Tuning a minibinder against a HEAT repeat protein

The target is a HEAT repeat domain-containing protein from Streptomycetaceae.

Target sequence: MVLREGQNPEDVEEVIRALGGSEDTRVVREFFGGRREVEWPIGDDLKLVQGEDGTSHCRYVQVLGDDEDDVMAAIESCEESLRPWSYEDLIRFYDLASGSEEGPHAVLRLALGAPPSPDDDFVARVLKSLGSSDPEIRDAGVLAAATYALSAFVPRLSELASSDADPEVRDTARATLEAYAGAGLT

Starting minibinder sequence: MPMVRFGKMEGDEYITYELIPDKENEYELRRYLPNGSYAISSTIKAESFEDAIETAEKIIGEPYPKIVFR

Predicted complex (target, then binder):
């Protein structure tokens, strides 16, 4: 669940406490690339996670657990209280912002909130960012493709890595392709 | 720290998994449900990241890993 930019951090913490979270049981985790998550146990085998993405700095909430019904019930409570961005919202925001100063943020946020199943709408928009005249938008498109790795991006990433005019775009694309190769996508 | 993201088709849905180092010899396997807002989480005990990947592949039933940088 990608949080609205104006979402008050204290409102998120209040929802977590209402679901059974406690300051004494929280765990902070720091990931490669600057992603930071705060986890709260909220019952047996159920955790609520508030995170910040290291690249976009978008804030998100996730529910983790071993029982799908318990996870879904907690998600519904979070959605009712926090009203996070839907995938359709993120697509709409991308389309409004894609060629502007907000274009880099728009594609990174879209990748953060994209569904587990790839769809043509997501792929088309990442490819659009990868083909932008603005090198900052192209670089953000590469980072989105690193966040949500798909073989459909490989031809464009290869072009960017070999011949893009911007050295940062080339370097980011090369690093992304190395990660893809490690995963068997190339 | 490296992490590995796996994808597979489960019925009509493309389900993604994330394998995350937690502490020494412990890894978290997250299975993201279709809307991306939540995951099923389990713990893998393994002596290396490579062993953890192999265990995760057996749980998923596919040798189809993706790596996602953040």
């Amino acid at each position: 669940m990608v949080l609205r930019e104006g979402q008050n951090p204290e409102d998120v913490e209040e929802v977590i406490r209402a679901l059974g979270g406690s300051e004494d049981t929280r765990v902070v985790r720091e990931f490669f690339g600057g992603r930071r998550e705060v986890e709260w146990p909220i019952g047996d085998d159920l955790k609520l996670v508030q995170g910040e993405d290291g690249t976009s700095h978008c804030r998100y909430v996730q529910v983790l657990g071993d029982d799908e019904d318990d996870v879904m019930a907690a998600i519904e409570s979070c959605e009712e209280s926090l009203r996070p961005w839907s995938y359709e919202d993120l697509i709409r925001f991308y389309d409004l912002a894609s060629g502007s100063e907000e274009g880099p943020h728009a594609v990174l946020r879209l990748a953060l909130g994209a569904p587990p199943s790839p769809d043509d709408d997501f792929v088309a928009r990442v490819l659009k960012s990868l083909g932008s005249s603005d090198p900052e938008i192209r670089d953000a498109g590469v980072l989105a493709a690193a966040t949500y790795a798909l073989s459909a991006f490989v031809p464009r990433l290869s072009e960017l890595a070999s011949s893009d005019a911007d050295p940062e775009v080339r370097d980011t694309a090369r690093a992304t392709l190395e990660a893809y190769a490690g995963a068997g996508l190339t | 720290m490296p992490m590995v993201r796996f994808g597979k088709m489960e019925g009509d849905e493309y389900i993604t998994y994330e394998l995350i180092p937690d502490k020494e010899n412990e890894y978290e396997l997250r299975r993201y449900l279709p809307n991306g807002s939540y995951a099923i989480s389990s713990t893998i005990k393994a002596e290396s990241f490579e062993d953890a990947i192999e265990t995760a592949e057996k749980i998923i039933g596919e040798p189809y890993p993706k790596i996602v940088f953040r």

None of these binders has been made or tested, so every structure and binding effect below is a prediction.

Is E18K with P34E bad news for the binder? Yes, predicted binding suffers relative to the starting design, our first baseline. In the binder's second strand, E18 forms a salt bridge with target R35, while loop residue P34 grazes target P115 and P116. A lysine would face the arginine with a like charge, a plausible cause. The mutant cannot be placed reliably on the target, however, and neither substitution is isolated.

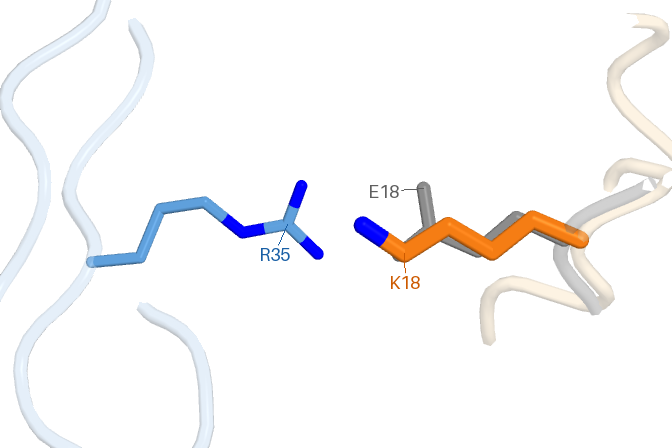
E18K near target R35, overlaid on the baseline pose, with the old side chain gray, the new one orange and the target blue. Dashes in these pictures mark polar contacts in a single prediction; some don't hold up in repeat predictions, and the text doesn't count them.

Is the combination of R5Q, A39V and F69Q beneficial, detrimental or neutral? It is predicted to be detrimental. In the baseline, binder R5 hydrogen-bonds to the backbone of target T147, and binder F69 rests against target F32. A39, in the binder's fourth strand, pairs backbone to backbone with target V63 and G65. A branched valine might crowd that pairing, but the mutant's position is uncertain, and any of the substitutions could be responsible.

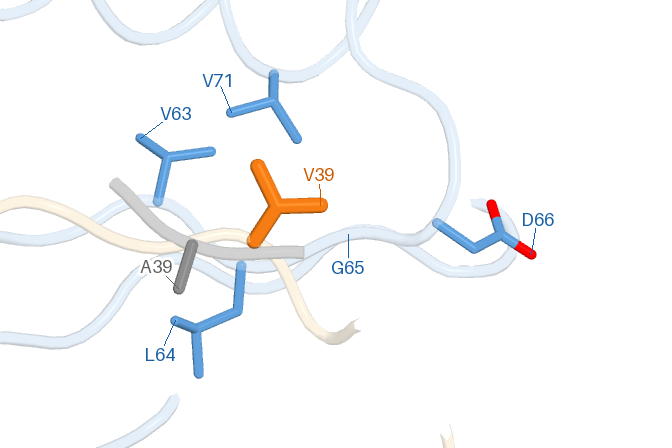
A39V overlaid on the baseline pose, beside target V63, L64, G65, D66 and V71.

If only mutants that improve binding are worth keeping, does M3L qualify? It doesn't; predicted binding is flat. Methionine in the binder's first strand just brushes target R35, and leucine brushes both F31 and R35. Elsewhere, binder P65 settles against target A183. Exchanging similar hydrophobic side chains at such a light contact seems to matter little, and M3 stays.

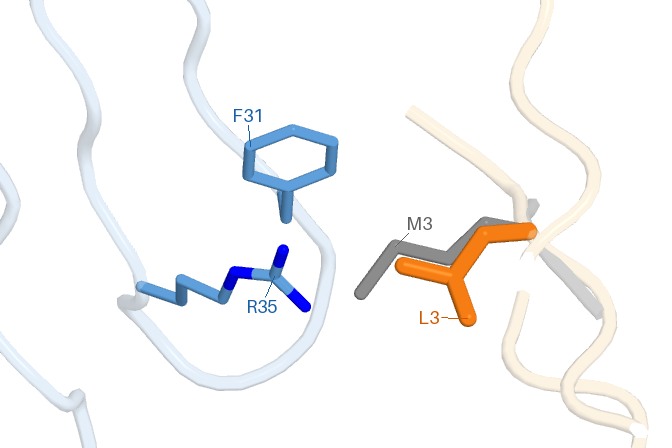
M3L near target F31 and R35, with the old binder overlaid on the new pose.

Do R30N, Y32I and R70Y together weaken or strengthen association with the target? They weaken it in the prediction. Binder R30, in the third strand, forms salt bridges with target E37 and E39 and lies against L64, though the target's positive R29 and R35 are close. Binder Y32 skims target Q62 and P116, while the binder's terminal R70 pairs with target D53 near R35. Asparagine cannot replace the salt bridges of R30, which may explain the decline, but there is no dependable model of the mutant complex to check.

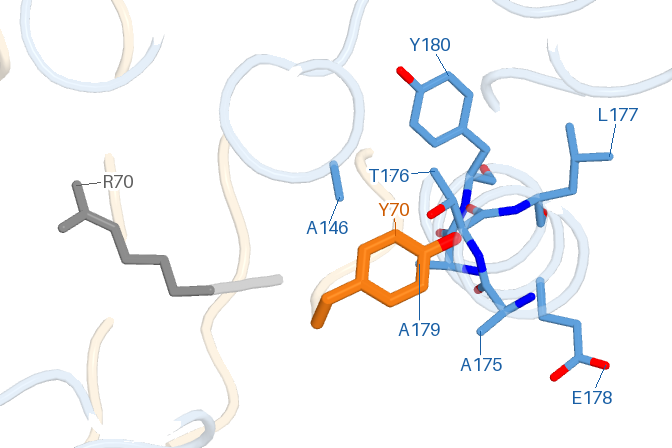
R70Y overlaid on the baseline pose, with target A146 and A175 through Y180.

Does P2E spell trouble for binding? No, the predicted effect is neutral. Proline in the binder's opening loop has no lasting contact with the target, whereas glutamate leans against target F32. An aromatic ring offers the carboxylate no opposite charge, which may be why the added contact brings so little. The baseline keeps its proline.

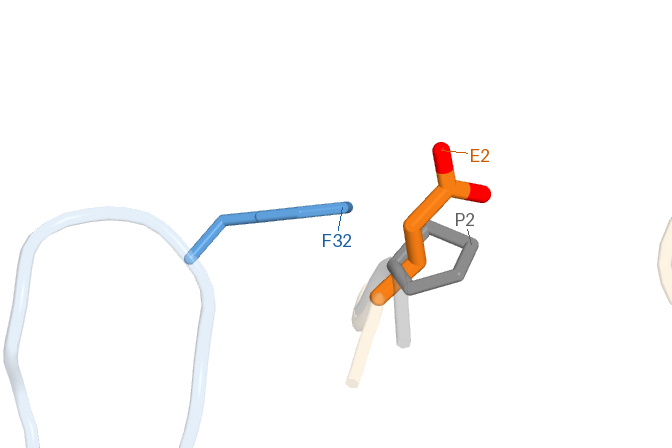
P2E beside target F32, with the old binder overlaid on the new pose.

Which word fits R5K with E18L and E28L: beneficial, detrimental or neutral? Detrimental, by the prediction. Binder E18 pairs with target R35, and binder E28, in the third strand, pairs with target R29 and K47 despite the nearby E39. Leucines cannot balance those positive charges, and lysine may not reproduce the hydrogen bond from binder R5 to target T147. Lost charge pairing is a reasonable guess, although the mutant finds no convincing placement.

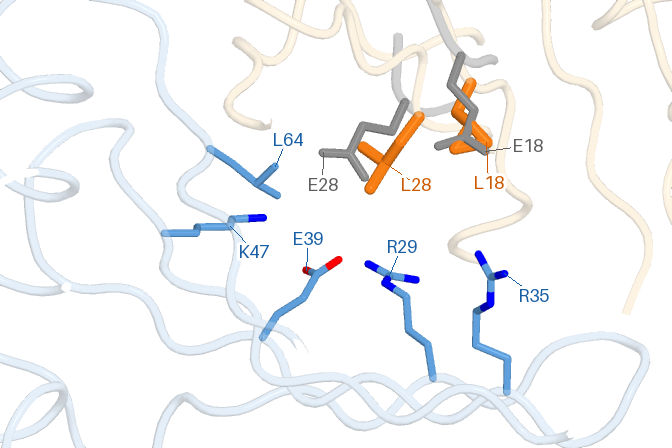
E28L and E18L with target R29, R35, E39, K47 and L64.

Does R70H qualify as an improvement? It doesn't; computed binding stays about level. Arginine at the binder's end is attracted to target D53 but sits near the like charge of target R35. Histidine gives up both interactions and only grazes target F32. The effects may cancel, or this terminal residue may simply contribute little. The baseline is unchanged.

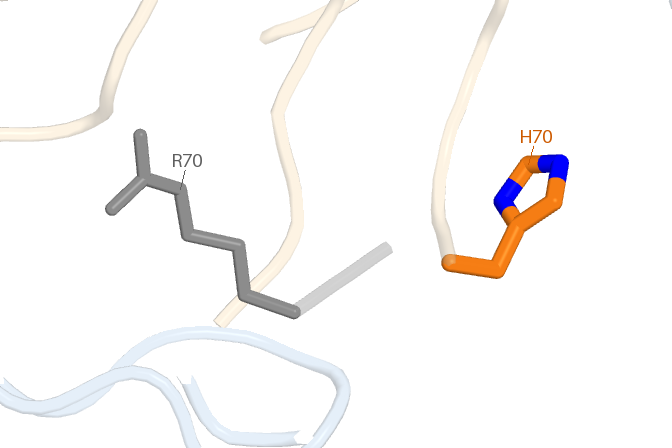
R70H with the old binder overlaid on the new pose and no target residue near enough to draw.

Does K66I loosen or tighten the association? It is predicted to do neither. Lysine in the binder's fifth strand makes no consistent contact, and isoleucine only just reaches target A146. Binder Y64 gains a contact with target G182, while binder E28 loses its salt bridge to target K47. The isoleucine probably buries too little surface to matter, and it is not kept.

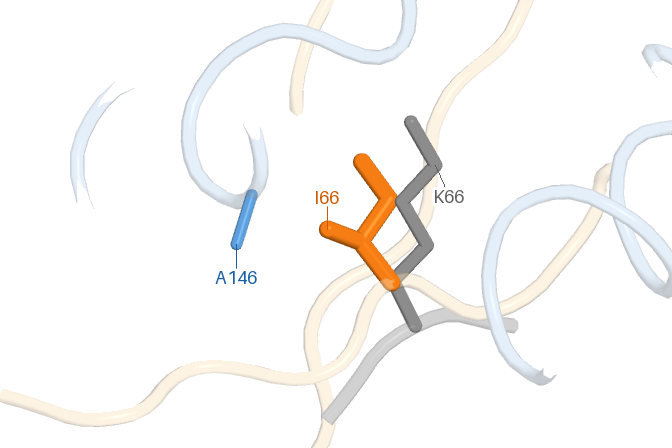
K66I near target A146, with the old binder overlaid on the new pose.

Is S37L with P65I bad news for binding? No, good news: predicted binding rises, and both substitutions enter the baseline. In the binder's fifth strand, P65 has no stable contact, but isoleucine nestles against target A149, A179 and Y180, a nonpolar patch that suits it. Binder loop residue 37 trades contact with target I75 for target M1 and gains a backbone hydrogen bond with V63. Elsewhere, binder M9 meets target P118, binder P63 meets target A183, and binder Y14 bonds backbone to backbone with target P116. Covering the nonpolar patch is an appealing explanation, though the credit belongs to the pair.

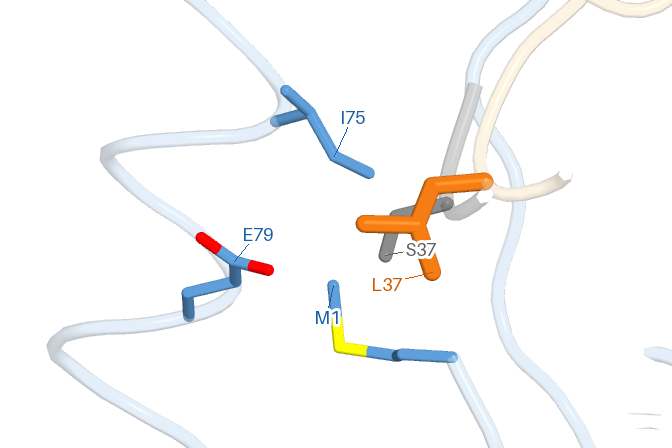
S37L with target M1, I75 and E79.

Would you call E18D with A39L beneficial, detrimental or neutral? Detrimental, with a large predicted loss. Aspartate keeps the charge of binder E18 but has less reach toward target R35. Leucine adds bulk where binder A39 pairs with the backbone of target V63 and G65. No trustworthy arrangement of the complex emerges. Still, both mutants that enlarge A39 fare worse, which hints at limited room, although each carries other substitutions.

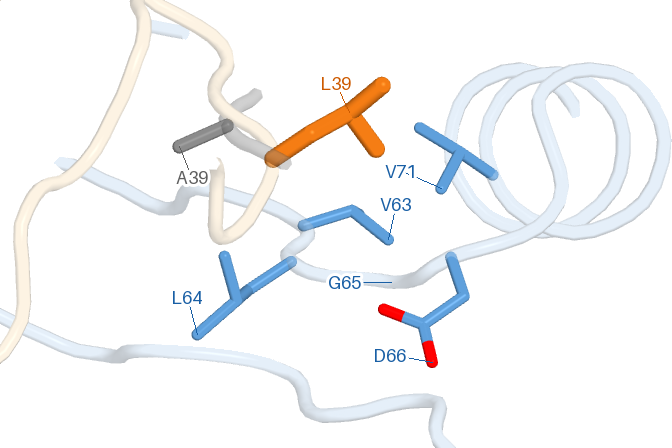
A39L with target V63, L64, G65, D66 and V71.

If better binding is the price of admission, does P63N get in? It does; predicted binding goes up, and N63 joins the baseline. Proline in this binder loop sits against target A183, which asparagine hardly reaches, so the local contact does not explain the gain. Elsewhere, binder N35 now rests on target P116 and binder I67 on target A146. Releasing proline's constraint on the backbone may let the binder settle more closely.

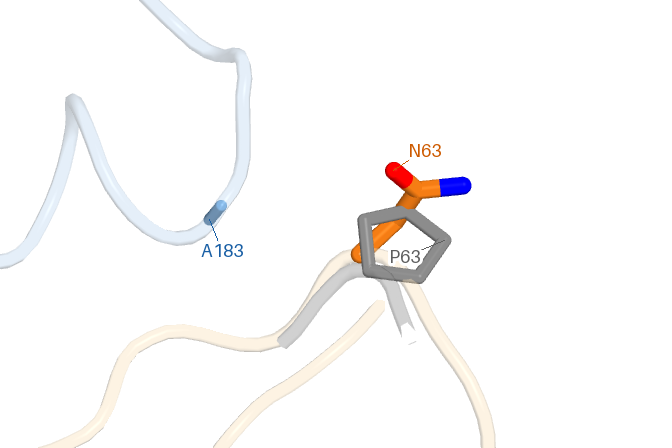
P63N beside target A183.

Does Y14F weaken or strengthen the association? It weakens it greatly in the prediction. At this position in the binder's second strand, either ring lies against target Y148 and A149, and the backbone bond to target P116 survives. Phenylalanine, however, lacks the hydroxyl that hydrogen-bonds to the backbone of target A149. Binder M1 also loses its backbone bond to target F32, and binder N35 its contact with target P116. Since the substitution stands alone, the hydroxyl appears to be an important anchor.

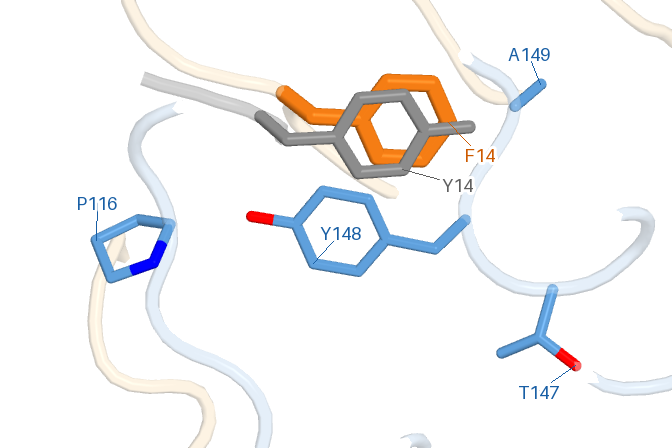
Y14F with target P116, T147, Y148 and A149.

Are Y38W, N63Q and F69L together bad news? Yes, modelled binding suffers badly. In the binder's fourth strand, Y38 fits against target V63, V71, M72 and I75, and tryptophan keeps those partners while adding E68. Binder residue 63 still only skims target A183. Leucine loses the contact that binder F69 makes with target F32, and binder N35 leaves target P116. The larger ring may fit awkwardly against the target's helix, but the contacts do not clearly account for so large a drop.

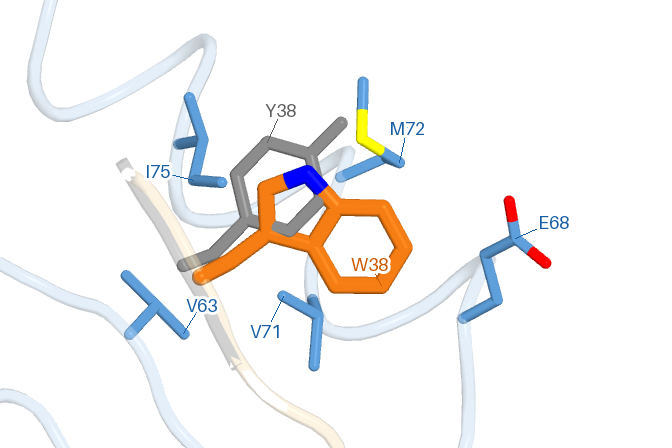
Y38W with target V63, E68, V71, M72 and I75.

Is Y32F best described as beneficial, detrimental or neutral? Neutral, as computed, so tyrosine stays. This ring in the binder's third strand remains against target Q62 but loses its hydrogen bond to target R35. Binder P2 and M3 gain contacts with target F32 and R35, respectively. Meanwhile, binder E28 parts from target R29, binder N35 leaves target P116, and binder E18 approaches the like charge of target E37. Gains and losses may balance, leaving this hydroxyl dispensable, unlike that of binder Y14.

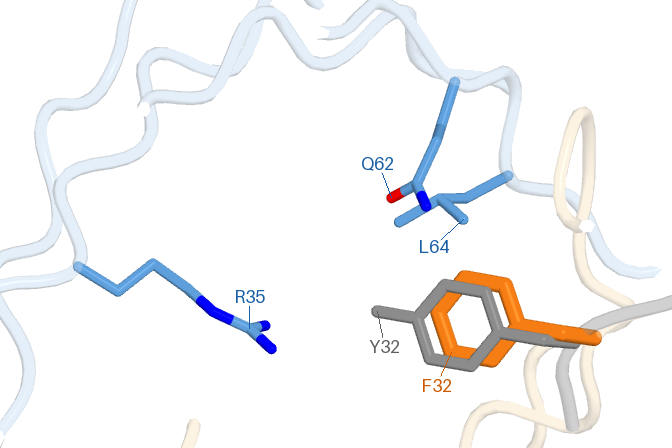
Y32F with target R35, Q62 and L64.

Does the mutant carrying P34G, G36W and L37S qualify as an improvement? It qualifies; predicted binding goes up, and all three loop substitutions are kept. Binder G36 offers only a backbone hydrogen bond to target Q62. Tryptophan retains it, adds a backbone bond to target M1, and spreads its ring against target R35, Y60 and L112. The restored binder S37 keeps the leucine's links to target V63 and I75, and hydrogen-bonds to the backbone of target M1 in place of a nonpolar contact. Binder residues 34 and 35 ease away from target P116, binder D22 replaces E28 as the partner of target R29, and binder P2 and M3 meet target F32 and R35. The tryptophan plausibly fills unused space, perhaps helped by the flexible glycine, but their effects cannot be separated.

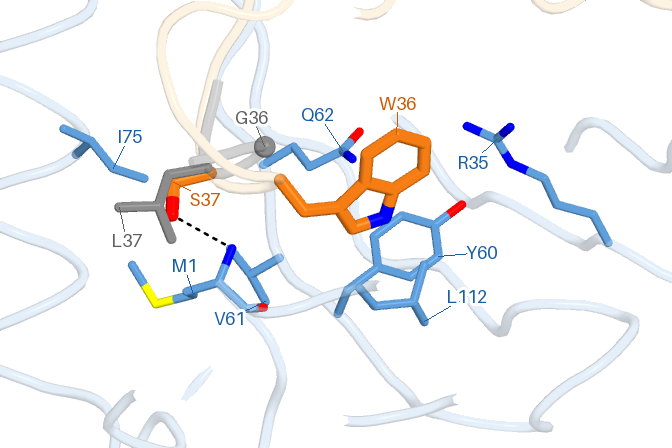
L37S and G36W with target M1, R35, Y60, V61, Q62, I75 and L112.

This mutant is the best design overall and is predicted to bind far better than the start. It carries P34G, G36W, P63N and P65I, with position 37 back at its original serine.

Final sequence: MPMVRFGKMEGDEYITYELIPDKENEYELRRYLGNWSYAISSTIKAESFEDAIETAEKIIGENYIKIVFR

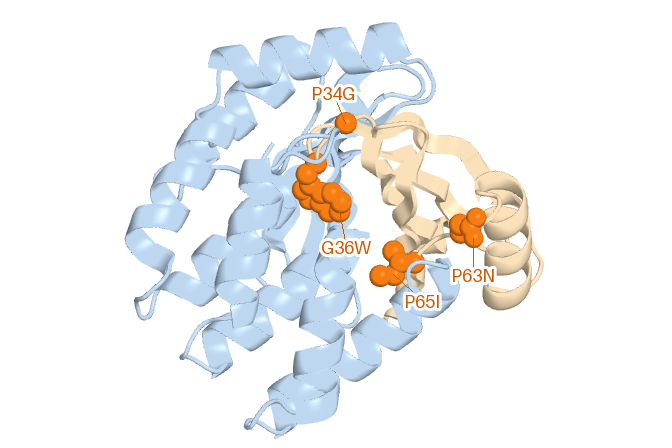
The whole final complex, with the target pale blue, the binder pale orange and the side chains that differ from the start as orange spheres.

What, then, does this target want from a binder? The predictions favor backbone pairing between binder S37, A39 and S41 and target V63 and G65, probably with a small side chain at binder position 39. Around that pairing they favor nonpolar cover: binder Y38 against target V71, M72 and I75, a large aromatic at binder 36 against target Y60 and L112, and an aliphatic side chain at binder 65 against target A149, A179 and Y180. These preferences all come from combined substitutions. The clearest single lessons are tyrosine at binder 14, whose hydroxyl reaches the backbone of target A149, and asparagine over proline at binder 63.

The predictions also favor matched charges, with acidic binder residues 18, 22 and 28 facing target R35, R29 and K47, and binder R30 facing target E37 and E39. They argue strongly against removing the hydroxyl of binder Y14 and, more tentatively, against disturbing those charge pairs or enlarging binder residues 38 and 39. The single substitutions tried at binder positions 2, 3, 32, 66 and 70 leave expected binding about the same, so a new contact alone is no promise of a better design.